Target, a YlxR domain-containing protein from the Terrabacteria group: MKHVPLRMCVACRKRRPKGELLRVVLTEGGFLLDPTGKLPGRGAYVCPDNPDCWTEKKLRRFAGGRAKALSEALMAHLGGKDGQNTHLPAG

Starting antibody Fv, heavy chain (HC) and light chain (LC), each numbered sequentially: VH: EVQLVQSGAEVKKPGASVKVSCKASGYTLTDYFMYWVRQAPGQGLEWIGEIFPLLGVTNFNEKFKSRATLTVDTSTSTAYLELSSLRSEDTAVYYCARDSDDDYWGQGTLVTVSS VL: DIQMTQSPSSLSASVGDRVTITCKASQNISDFLAWFQQKPGKAPKGLIRSDSTLESGVPSRFSGSGSGTDFTLTISSLQPEDFATYYCQQYKDYPWTFGQGTKVEIK

The predicted pose of the binder on its target:
Amino acid sequence: MKHVPLRMCVACRKRRPKGELLRVVLTEGGFLLDPTGKLPGRGAYVCPDNPDCWTEKKLRRFAGGRAKALSEALMAHLGGKDGQNTHLPAG
Amino acid sequence: EVQLVQSGAEVKKPGASVKVSCKASGYTLTDYFMYWVRQAPGQGLEWIGEIFPLLGVTNFNEKFKSRATLTVDTSTSTAYLELSSLRSEDTAVYYCARDSDDDYWGQGTLVTVSS
Amino acid sequence: DIQMTQSPSSLSASVGDRVTITCKASQNISDFLAWFQQKPGKAPKGLIRSDSTLESGVPSRFSGSGSGTDFTLTISSLQPEDFATYYCQQYKDYPWTFGQGTKVEIK
């Protein structure tokens, strides 16, 4: 019997399969995005497909004063993809 | 296995403070929200607040924000709720709980406030 | 604060009965709803998250449905171990809030 490992998005608190979430890792310089999940250190998970989870307000729930920088990083990494490539027609 | 073990029952006078501990084992404390809920005798559940131990960030029900303090000691894997300026209506069982992929609760700590 | 109202406050049912408990939110909470079971003298136990997703180890006779403001917990065939008080809880916005509870008793 296979179990799909679940994790919680720390912004919206929904539980999702781990592979559907973006890991972020806390470093001395703040949070780094960890799309491959391979960075060492302590981290958390956020939804990569829900812009409401990238807002400073939602991120402040767990990140406190680091929420603004993390929001900007998430929007830069994920927002362009959603706005530019999500609706491209098949060729 | 994940366990949350809380400190024993407390009897307090109005105006005093109480500090309830919640010792975690079987997981890495810093990875998960820890929240606190209370239940007055014969009543329902009331959310007090939560802490994300990685950075110590807290979020409170405004009803308790001026009187409640949530902390974590990572060296002992223990979370704490401190509630000050106690009143008789603070008489309740206080629970800690971990919110993640599974649901785990402490056994509860009865705090009785009587004059 | 988002108010959560459960009905009924209590009910009596026989083993094997289908039991339905409702929960109404004072504003739209999408599917950010959980259900908890609590037996006398014990801590609550999570049953359902995201409106309809069963927690690990929860029997399939439990199911959740609804969206927005109106939610339902159903026990398809009540068992003796299901005597408990059931609470809904929203986690859309702080503070998290619970319904007042529904006590399920055996006839």
């Amino acid at each position: 019997m296979k179990h799909v490992p679940l994790r919680m998005c720390v912004a919206c608190r929904k539980r999702r399969p781990k592979g559907e979430l973006l890991r972020v890792v806390l470093t001395e310089g703040g949070f780094l995005l960890d799309p491959t999940g391979k960075l060492p250190g302590r981290g958390a998970y956020v939804c990569p497909d829900n812009p409401d989870c990238w807002t400073e307000k939602k991120l402040r729930r767990f990140a406190g004063g680091r929420a603004k920088a993390l929001s900007e990083a998430l929007m830069a990494h994920l927002g362009g993809k959603d706005g530019q490539n999500t609706h491209l027609p098949a060729g | 296995e994940v366990q949350l073990v809380q400190s024993g029952a407390e009897v307090k006078k109005p105006g005093a403070s109480v500090k309830v501990s919640c010792k975690a084992s079987g997981y890495t404390l810093t990875d998960y929200f820890m929240y606190w809920v209370r239940q007055a005798p014969g009543q329902g559940l009331e959310w007090i607040g939560e802490i994300f131990p990685l950075l110590g960030v807290t979020n409170f029900n405004e009803k308790f924000k001026s009187r409640a303090t949530l902390t974590v000691d990572t060296s002992t894997s223990t979370a704490y709720l401190e509630l000050s300026s106690l009143r008789s209506e603070d008489t309740a069982v206080y629970y800690c709980a971990r919110d993640s992929d599974d649901d785990y609760w402490g056994q509860g700590t009865l705090v009785t406030v009587s004059s | 604060d988002i108010q959560m109202t459960q009905s009924p406050s209590s009910l009596s049912a026989s083993v094997g009965d289908r039991v339905t408990i409702t929960c109404k939110a004072s504003q739209n909470i999408s599917d950010f709803l959980a259900w908890f079971q609590q037996k006398p003298g014990k801590a609550p136990k999570g049953l359902i998250r995201s409106d309809s997703t069963l927690e690990s180890g929860v029997p399939s006779r439990f199911s959740g449905s609804g969206s927005g403001t109106d939610f339902t917990l159903t026990i398809s065939s009540l068992q003796p171990e299901d005597f408990a008080t059931y609470y809904c809880q929203q986690y859309k916005d702080y503070p998290w809030t619970f319904g007042q509870g529904t006590k399920v008793e055996i006839k």

All structures and effects described here are computed predictions about the binding interface, not measurements.

What do HC F33W, F52M and N59M do to the starting design, our first reference?

Prediction: Binding is greatly reduced. In the reference, HC F33 lies against target V10, R13, R61 and F62, HC F52 against V10 and F62, and HC N59 hydrogen-bonds to the R61 backbone. The mutant cannot be placed reliably, so no single mutation can be blamed.

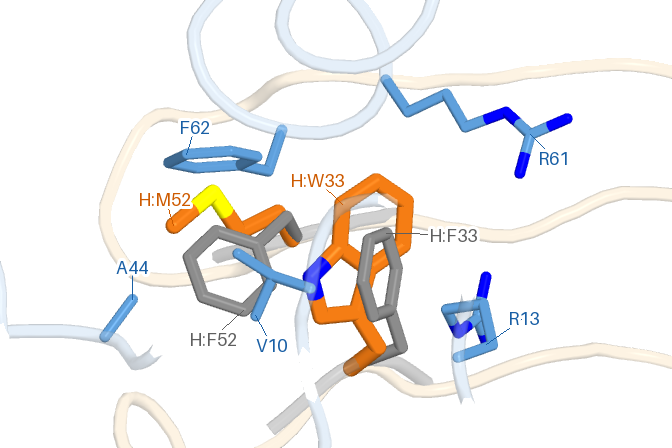
HC F33W and F52M overlaid on the reference pose near target V10, R13, R61 and F62, with old side chains gray, new ones orange and target residues blue. Dashes in these pictures mark polar contacts in a single prediction; the text goes by what most predictions agree on, which may be fewer bonds.

How does HC F52L fare together with LC W96E?

Prediction: Binding falls sharply. The mutant gives up aromatic rings that touched target V10 and F62 (HC F52) and R13 (LC W96). Glutamate could in principle pair with R13, but no dependable pose emerges.

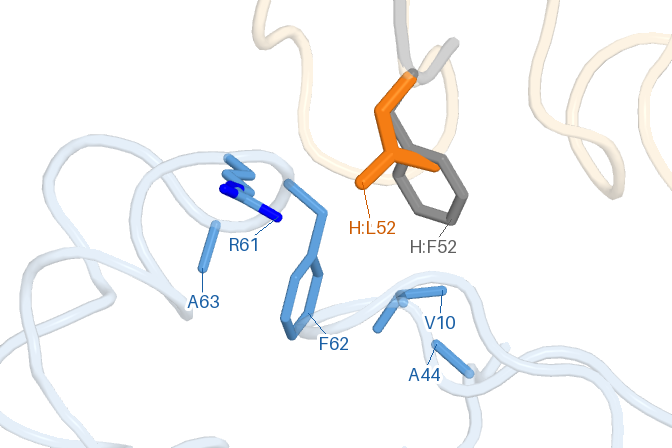
HC F52L overlaid on the reference pose near target V10, R61 and F62.

What follows from LC R49E and Y94F?

Prediction: Binding is much reduced. LC R49, a framework residue, hydrogen-bonds to the backbone of target R13 despite the like charge of nearby R15, while LC Y94 rests on R61. Reversing the charge might seem helpful, yet the mutant's placement is uncertain.

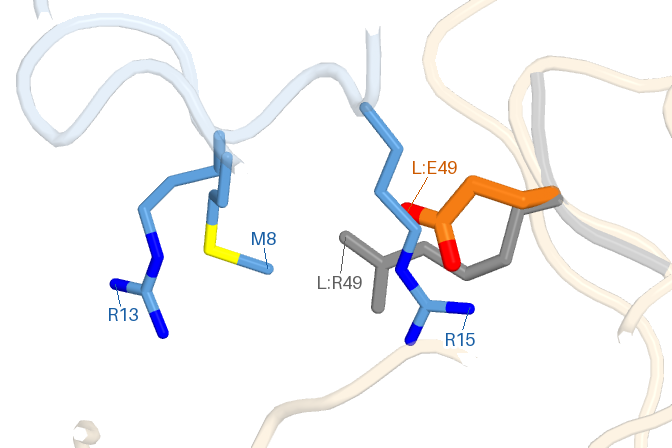
LC R49E overlaid on the reference pose near target M8, R13 and R15.

What about HC L55V, in CDR-H2, with LC K92F?

Prediction: There is a large drop in binding. HC L55 reaches target L26, F31, A63 and R66, whereas the shorter valine reaches only F31, probably underfilling this largely hydrophobic patch. LC F92 merely grazes the target, and backbone hydrogen bonds to target R13 and R15 disappear.

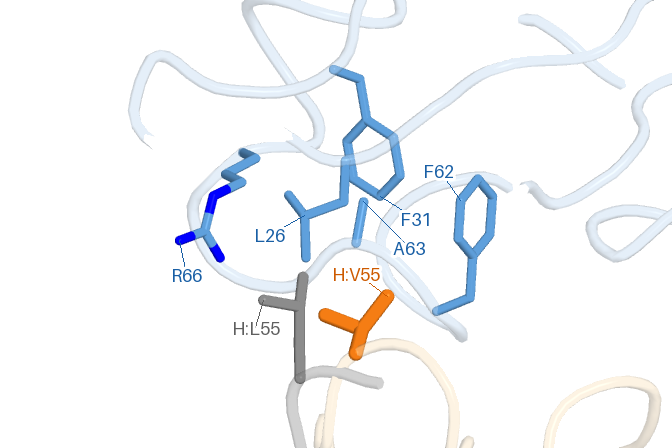
HC L55V beside target L26, F31, A63 and R66.

What happens with HC S100D and D101R in CDR-H3?

Prediction: Binding is essentially unchanged. Both positions keep their backbone hydrogen bonds to target R15, which may explain the tolerance. HC R101 gains contact with target L6 but brings its positive charge near R7.

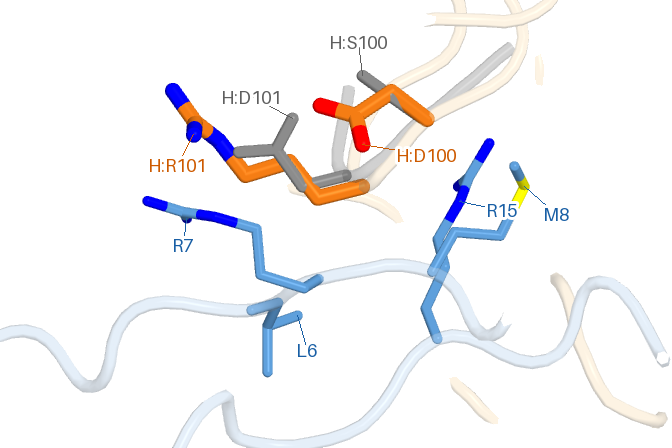
HC S100D and D101R beside target L6, R7 and R15.

How does the design respond to HC E50P and D99N?

Prediction: Binding is severely reduced, and no reliable pose remains. Both original residues form salt bridges with target R13, and neither replacement is charged. Proline may also distort the backbone.

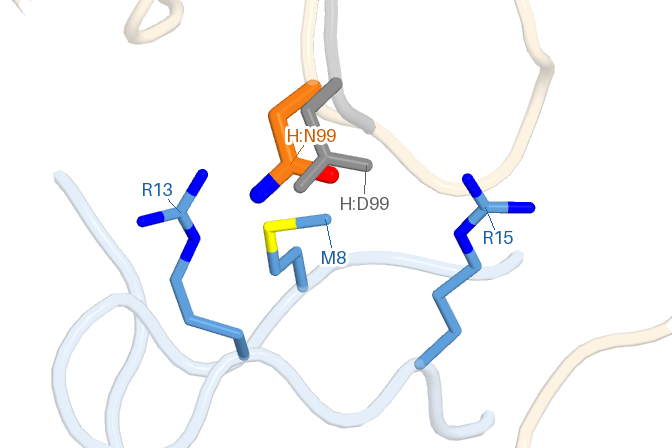
HC D99N overlaid on the reference pose near target M8, R13 and R15.

What comes of HC T30I and F33Y with LC Y94R?

Prediction: Binding is far weaker. HC T30 only brushes target R42, HC F33 is central to the interface, and LC Y94 leans on target R61, which could repel an incoming arginine. The mutant's pose is too uncertain to separate these effects.

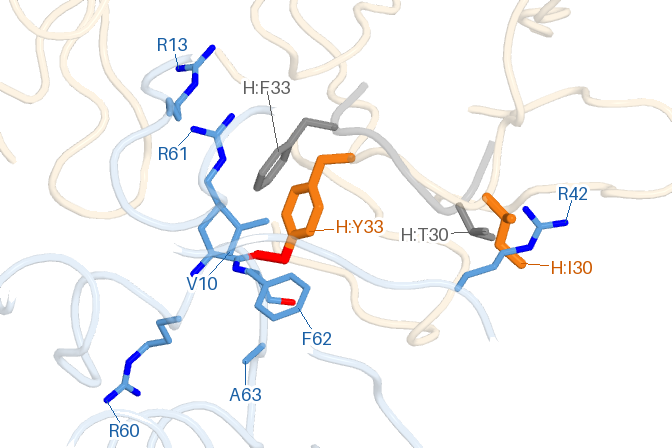
HC T30I and F33Y with target V10, R13, R42, R61 and F62.

And LC R49Y combined with Y94F?

Prediction: Binding is greatly reduced, with no trustworthy pose. Tyrosine may be unable to replace the hydrogen bond from LC R49 to the target R13 backbone. However, both mutants at position 49 so far also carry Y94F, so its lost hydroxyl could equally be responsible.

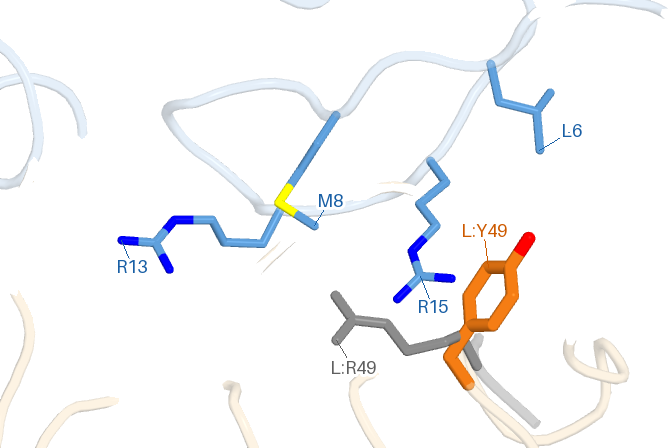
LC R49Y beside target L6, M8, R13 and R15.

What is the effect of HC L55F with LC F32E, in CDR-L1?

Prediction: Binding is improved, and this mutant becomes the reference. HC F55 keeps target L26 and F31 and trades A63 and R66 for A44 and F62, plausibly filling the patch better. LC E32 leaves target C12 and K14 for a salt bridge with K58, while HC E50 switches its salt bridge from target R13 to R61. Either mutation could account for the gain.

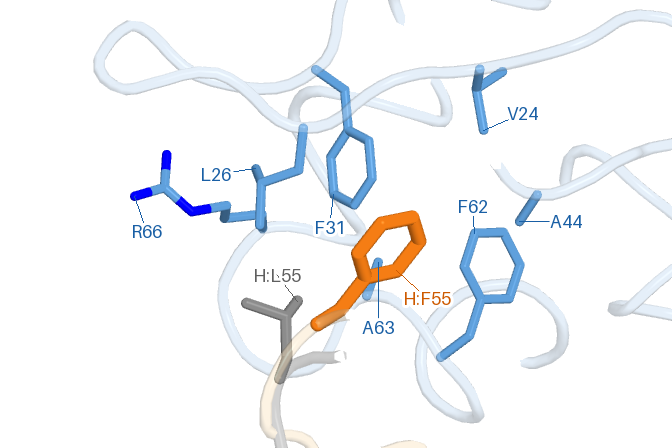
HC L55F among target L26, F31, A44 and F62.

How do LC D51S and K92D compare with this reference?

Prediction: Binding is reduced. LC D92 forms salt bridges with target K57 and K58, and LC position 51 makes no lasting contact before or after. Heavy-chain contacts with target R7, M8 and R42 are lost, perhaps outweighing the new charge pairs.

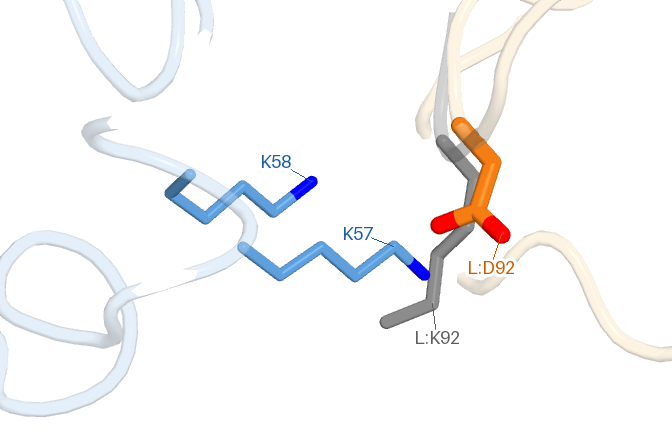
LC K92D beside target K57 and K58.

What do LC E32D and S56V bring?

Prediction: Binding drops steeply. The shorter LC D32 still pairs with target K58, and LC V56 skims R15 as serine did. HC D31 loses its packing against target R42, but the contacts do not explain so large a decline.

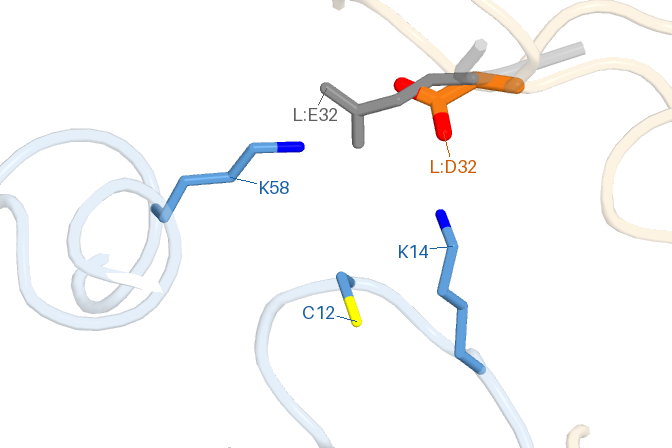
LC E32D beside target C12, K14 and K58.

Where do HC D31Q and LC R49L lead?

Prediction: Binding is strongly reduced. HC D31 had a salt bridge with target R42, and LC R49 a hydrogen bond to the R13 backbone. Neither replacement engages the target, and relieving the like-charge crowding around R13 and R15 apparently does not compensate.

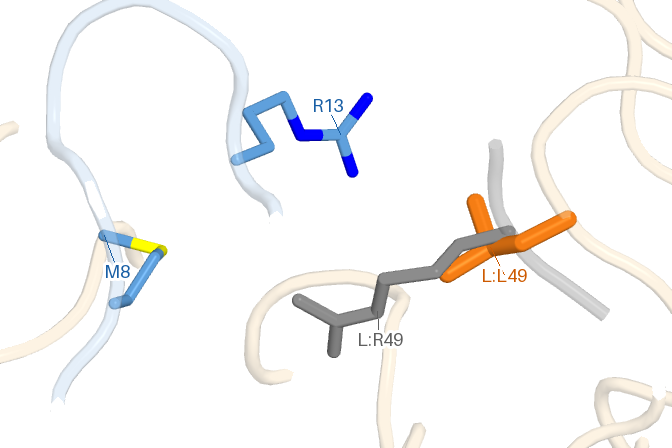
LC R49L beside target M8 and R13.

What results from HC F33M and LC S56F?

Prediction: Binding stays about level, and the reference stands. Methionine keeps target R61 but lets go of M8, V10 and F62. At the same time, LC F56 settles against target L6 and R15, so a gain may be masking a loss.

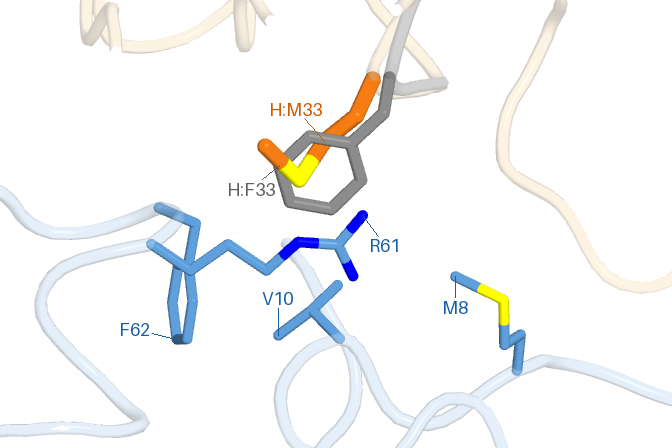
HC F33M beside target M8, V10, R61 and F62.

How do HC Y32E and F52Y perform with LC K92D?

Prediction: Binding improves, giving a new reference. HC position 32 stays off the target, and HC Y52 retains the ring contacts with target A44 and F62. LC D92 pairs with target K57 and K58 and adds a backbone hydrogen bond to K58, while LC D93 shifts from K57 to R60. Acids appear to suit this basic helix, but K92D was also in a weaker mutant and cannot take sole credit.

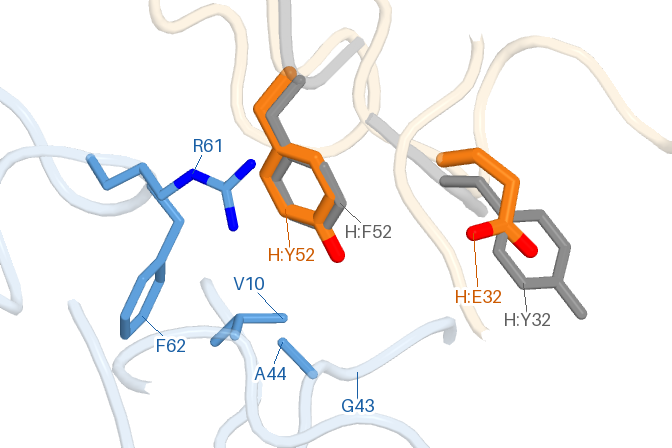
HC F52Y and Y32E with target V10, A44, R61 and F62.

What happens when HC F55L is paired with HC D103I?

Prediction: Binding is reduced. Leucine holds target L26, F31 and F62 but loses A44, consistent with this patch favoring a larger side chain. HC position 103, in CDR-H3, has no stable target contact in either form.

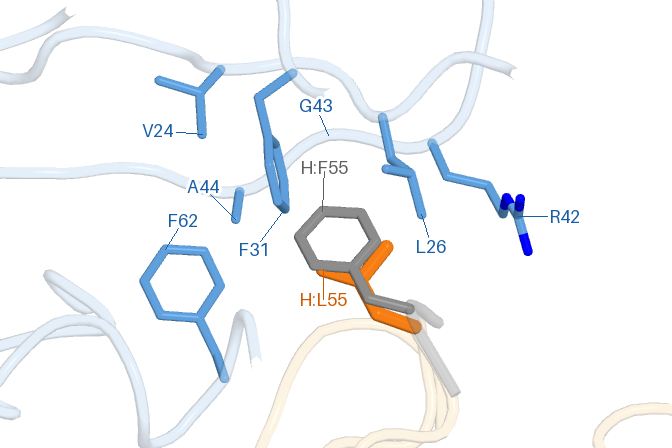
HC F55L among target L26, F31, A44 and F62.

What if HC D103I is paired with HC F33Y?

Prediction: Binding is improved, and both mutations enter the reference. HC Y33 exchanges target F62 for R13, keeps M8, V10 and R61, and hydrogen-bonds to the V10 backbone, presumably through its hydroxyl. HC E50 returns to target R13, and LC E32 gains a salt bridge with R61. With HC I103 off the target, tyrosine is the likelier contributor, although it fared badly earlier among different mutations.

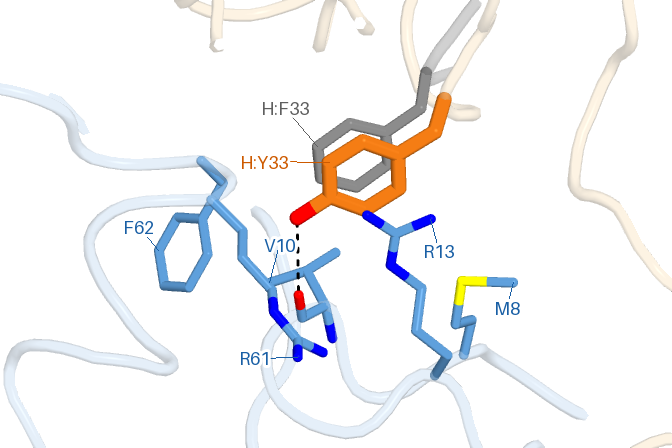
HC F33Y beside target M8, V10, R13, R61 and F62.

What do HC Y33K and L54W change?

Prediction: Binding is greatly reduced. Lysine gives up the tyrosine's packing and hydrogen bond, only grazing target R61, and the salt bridge from HC E50 to target R13 breaks. A positive charge probably sits poorly between these arginines. HC W54 adds a hydrogen bond to the target R42 backbone, without rescuing the mutant.

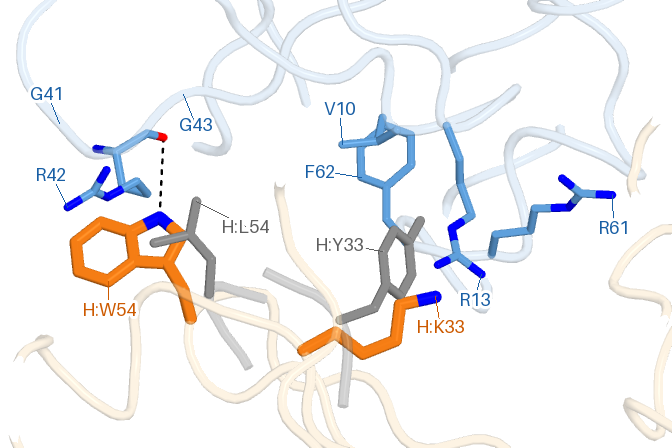
HC Y33K and L54W with target V10, R13, R42 and R61.

How does HC Y33E fare with HC S100R?

Prediction: Binding falls far below the reference. HC E33 forms a salt bridge with target R13, but HC E50 loses its own, and the ring's contacts vanish. HC R100 also lands near the like charges of target R7 and R42. Lost packing and repulsion may both contribute.

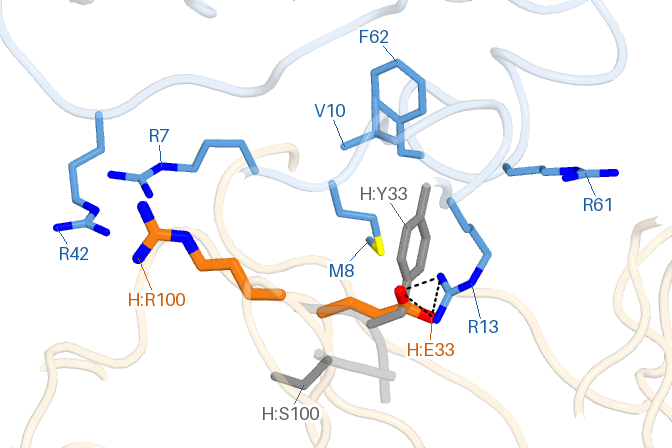
HC Y33E and S100R with target R7, V10, R13 and R42.

The best design carries HC Y32E, F33Y, F52Y, L55F and D103I with LC F32E and K92D. Its modelled interface is confident, and its predicted binding is greatly improved over the start.

Final sequence: VH: EVQLVQSGAEVKKPGASVKVSCKASGYTLTDEYMYWVRQAPGQGLEWIGEIYPLFGVTNFNEKFKSRATLTVDTSTSTAYLELSSLRSEDTAVYYCARDSDDIYWGQGTLVTVSS VL: DIQMTQSPSSLSASVGDRVTITCKASQNISDELAWFQQKPGKAPKGLIRSDSTLESGVPSRFSGSGSGTDFTLTISSLQPEDFATYYCQQYDDYPWTFGQGTKVEIK

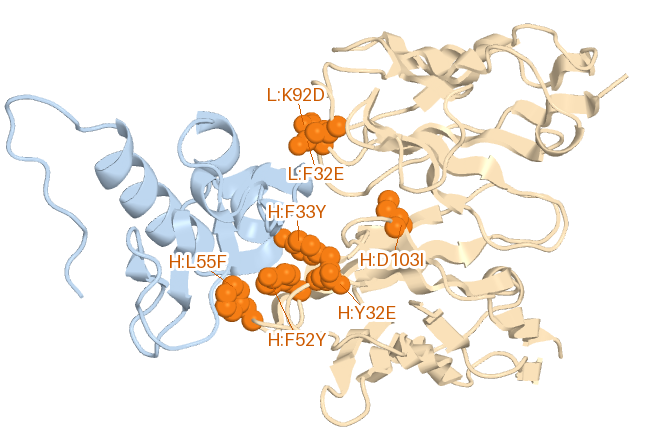
The final complex, with the target pale blue, the binder pale orange and side chains that differ from the start as orange spheres.

For this target, the predictions favor an aromatic core with well-placed acids. Tyrosine at HC 33 covers target M8, V10, R13 and R61 and bonds to the V10 backbone. A ring at HC 52 meets target V10 and F62, and phenylalanine at HC 55 fills the patch of L26, F31, A44 and F62. Target R13 is held by HC E50 and D99 and the ring of LC W96. On the light chain, D31 pairs with target K14, while E32, D92 and D93 meet the basic helix at K57, K58, R60 and R61, with LC Y94 lying against its arginines.

The predictions disfavor a charge at HC 33, smaller side chains at HC 55 and removal of the acids around target R13. They also caution against replacing LC R49 or Y94, or shortening LC E32. Since every mutant combined mutations, these preferences are inferences, and even on so basic a target, an added salt bridge does not guarantee better predicted binding.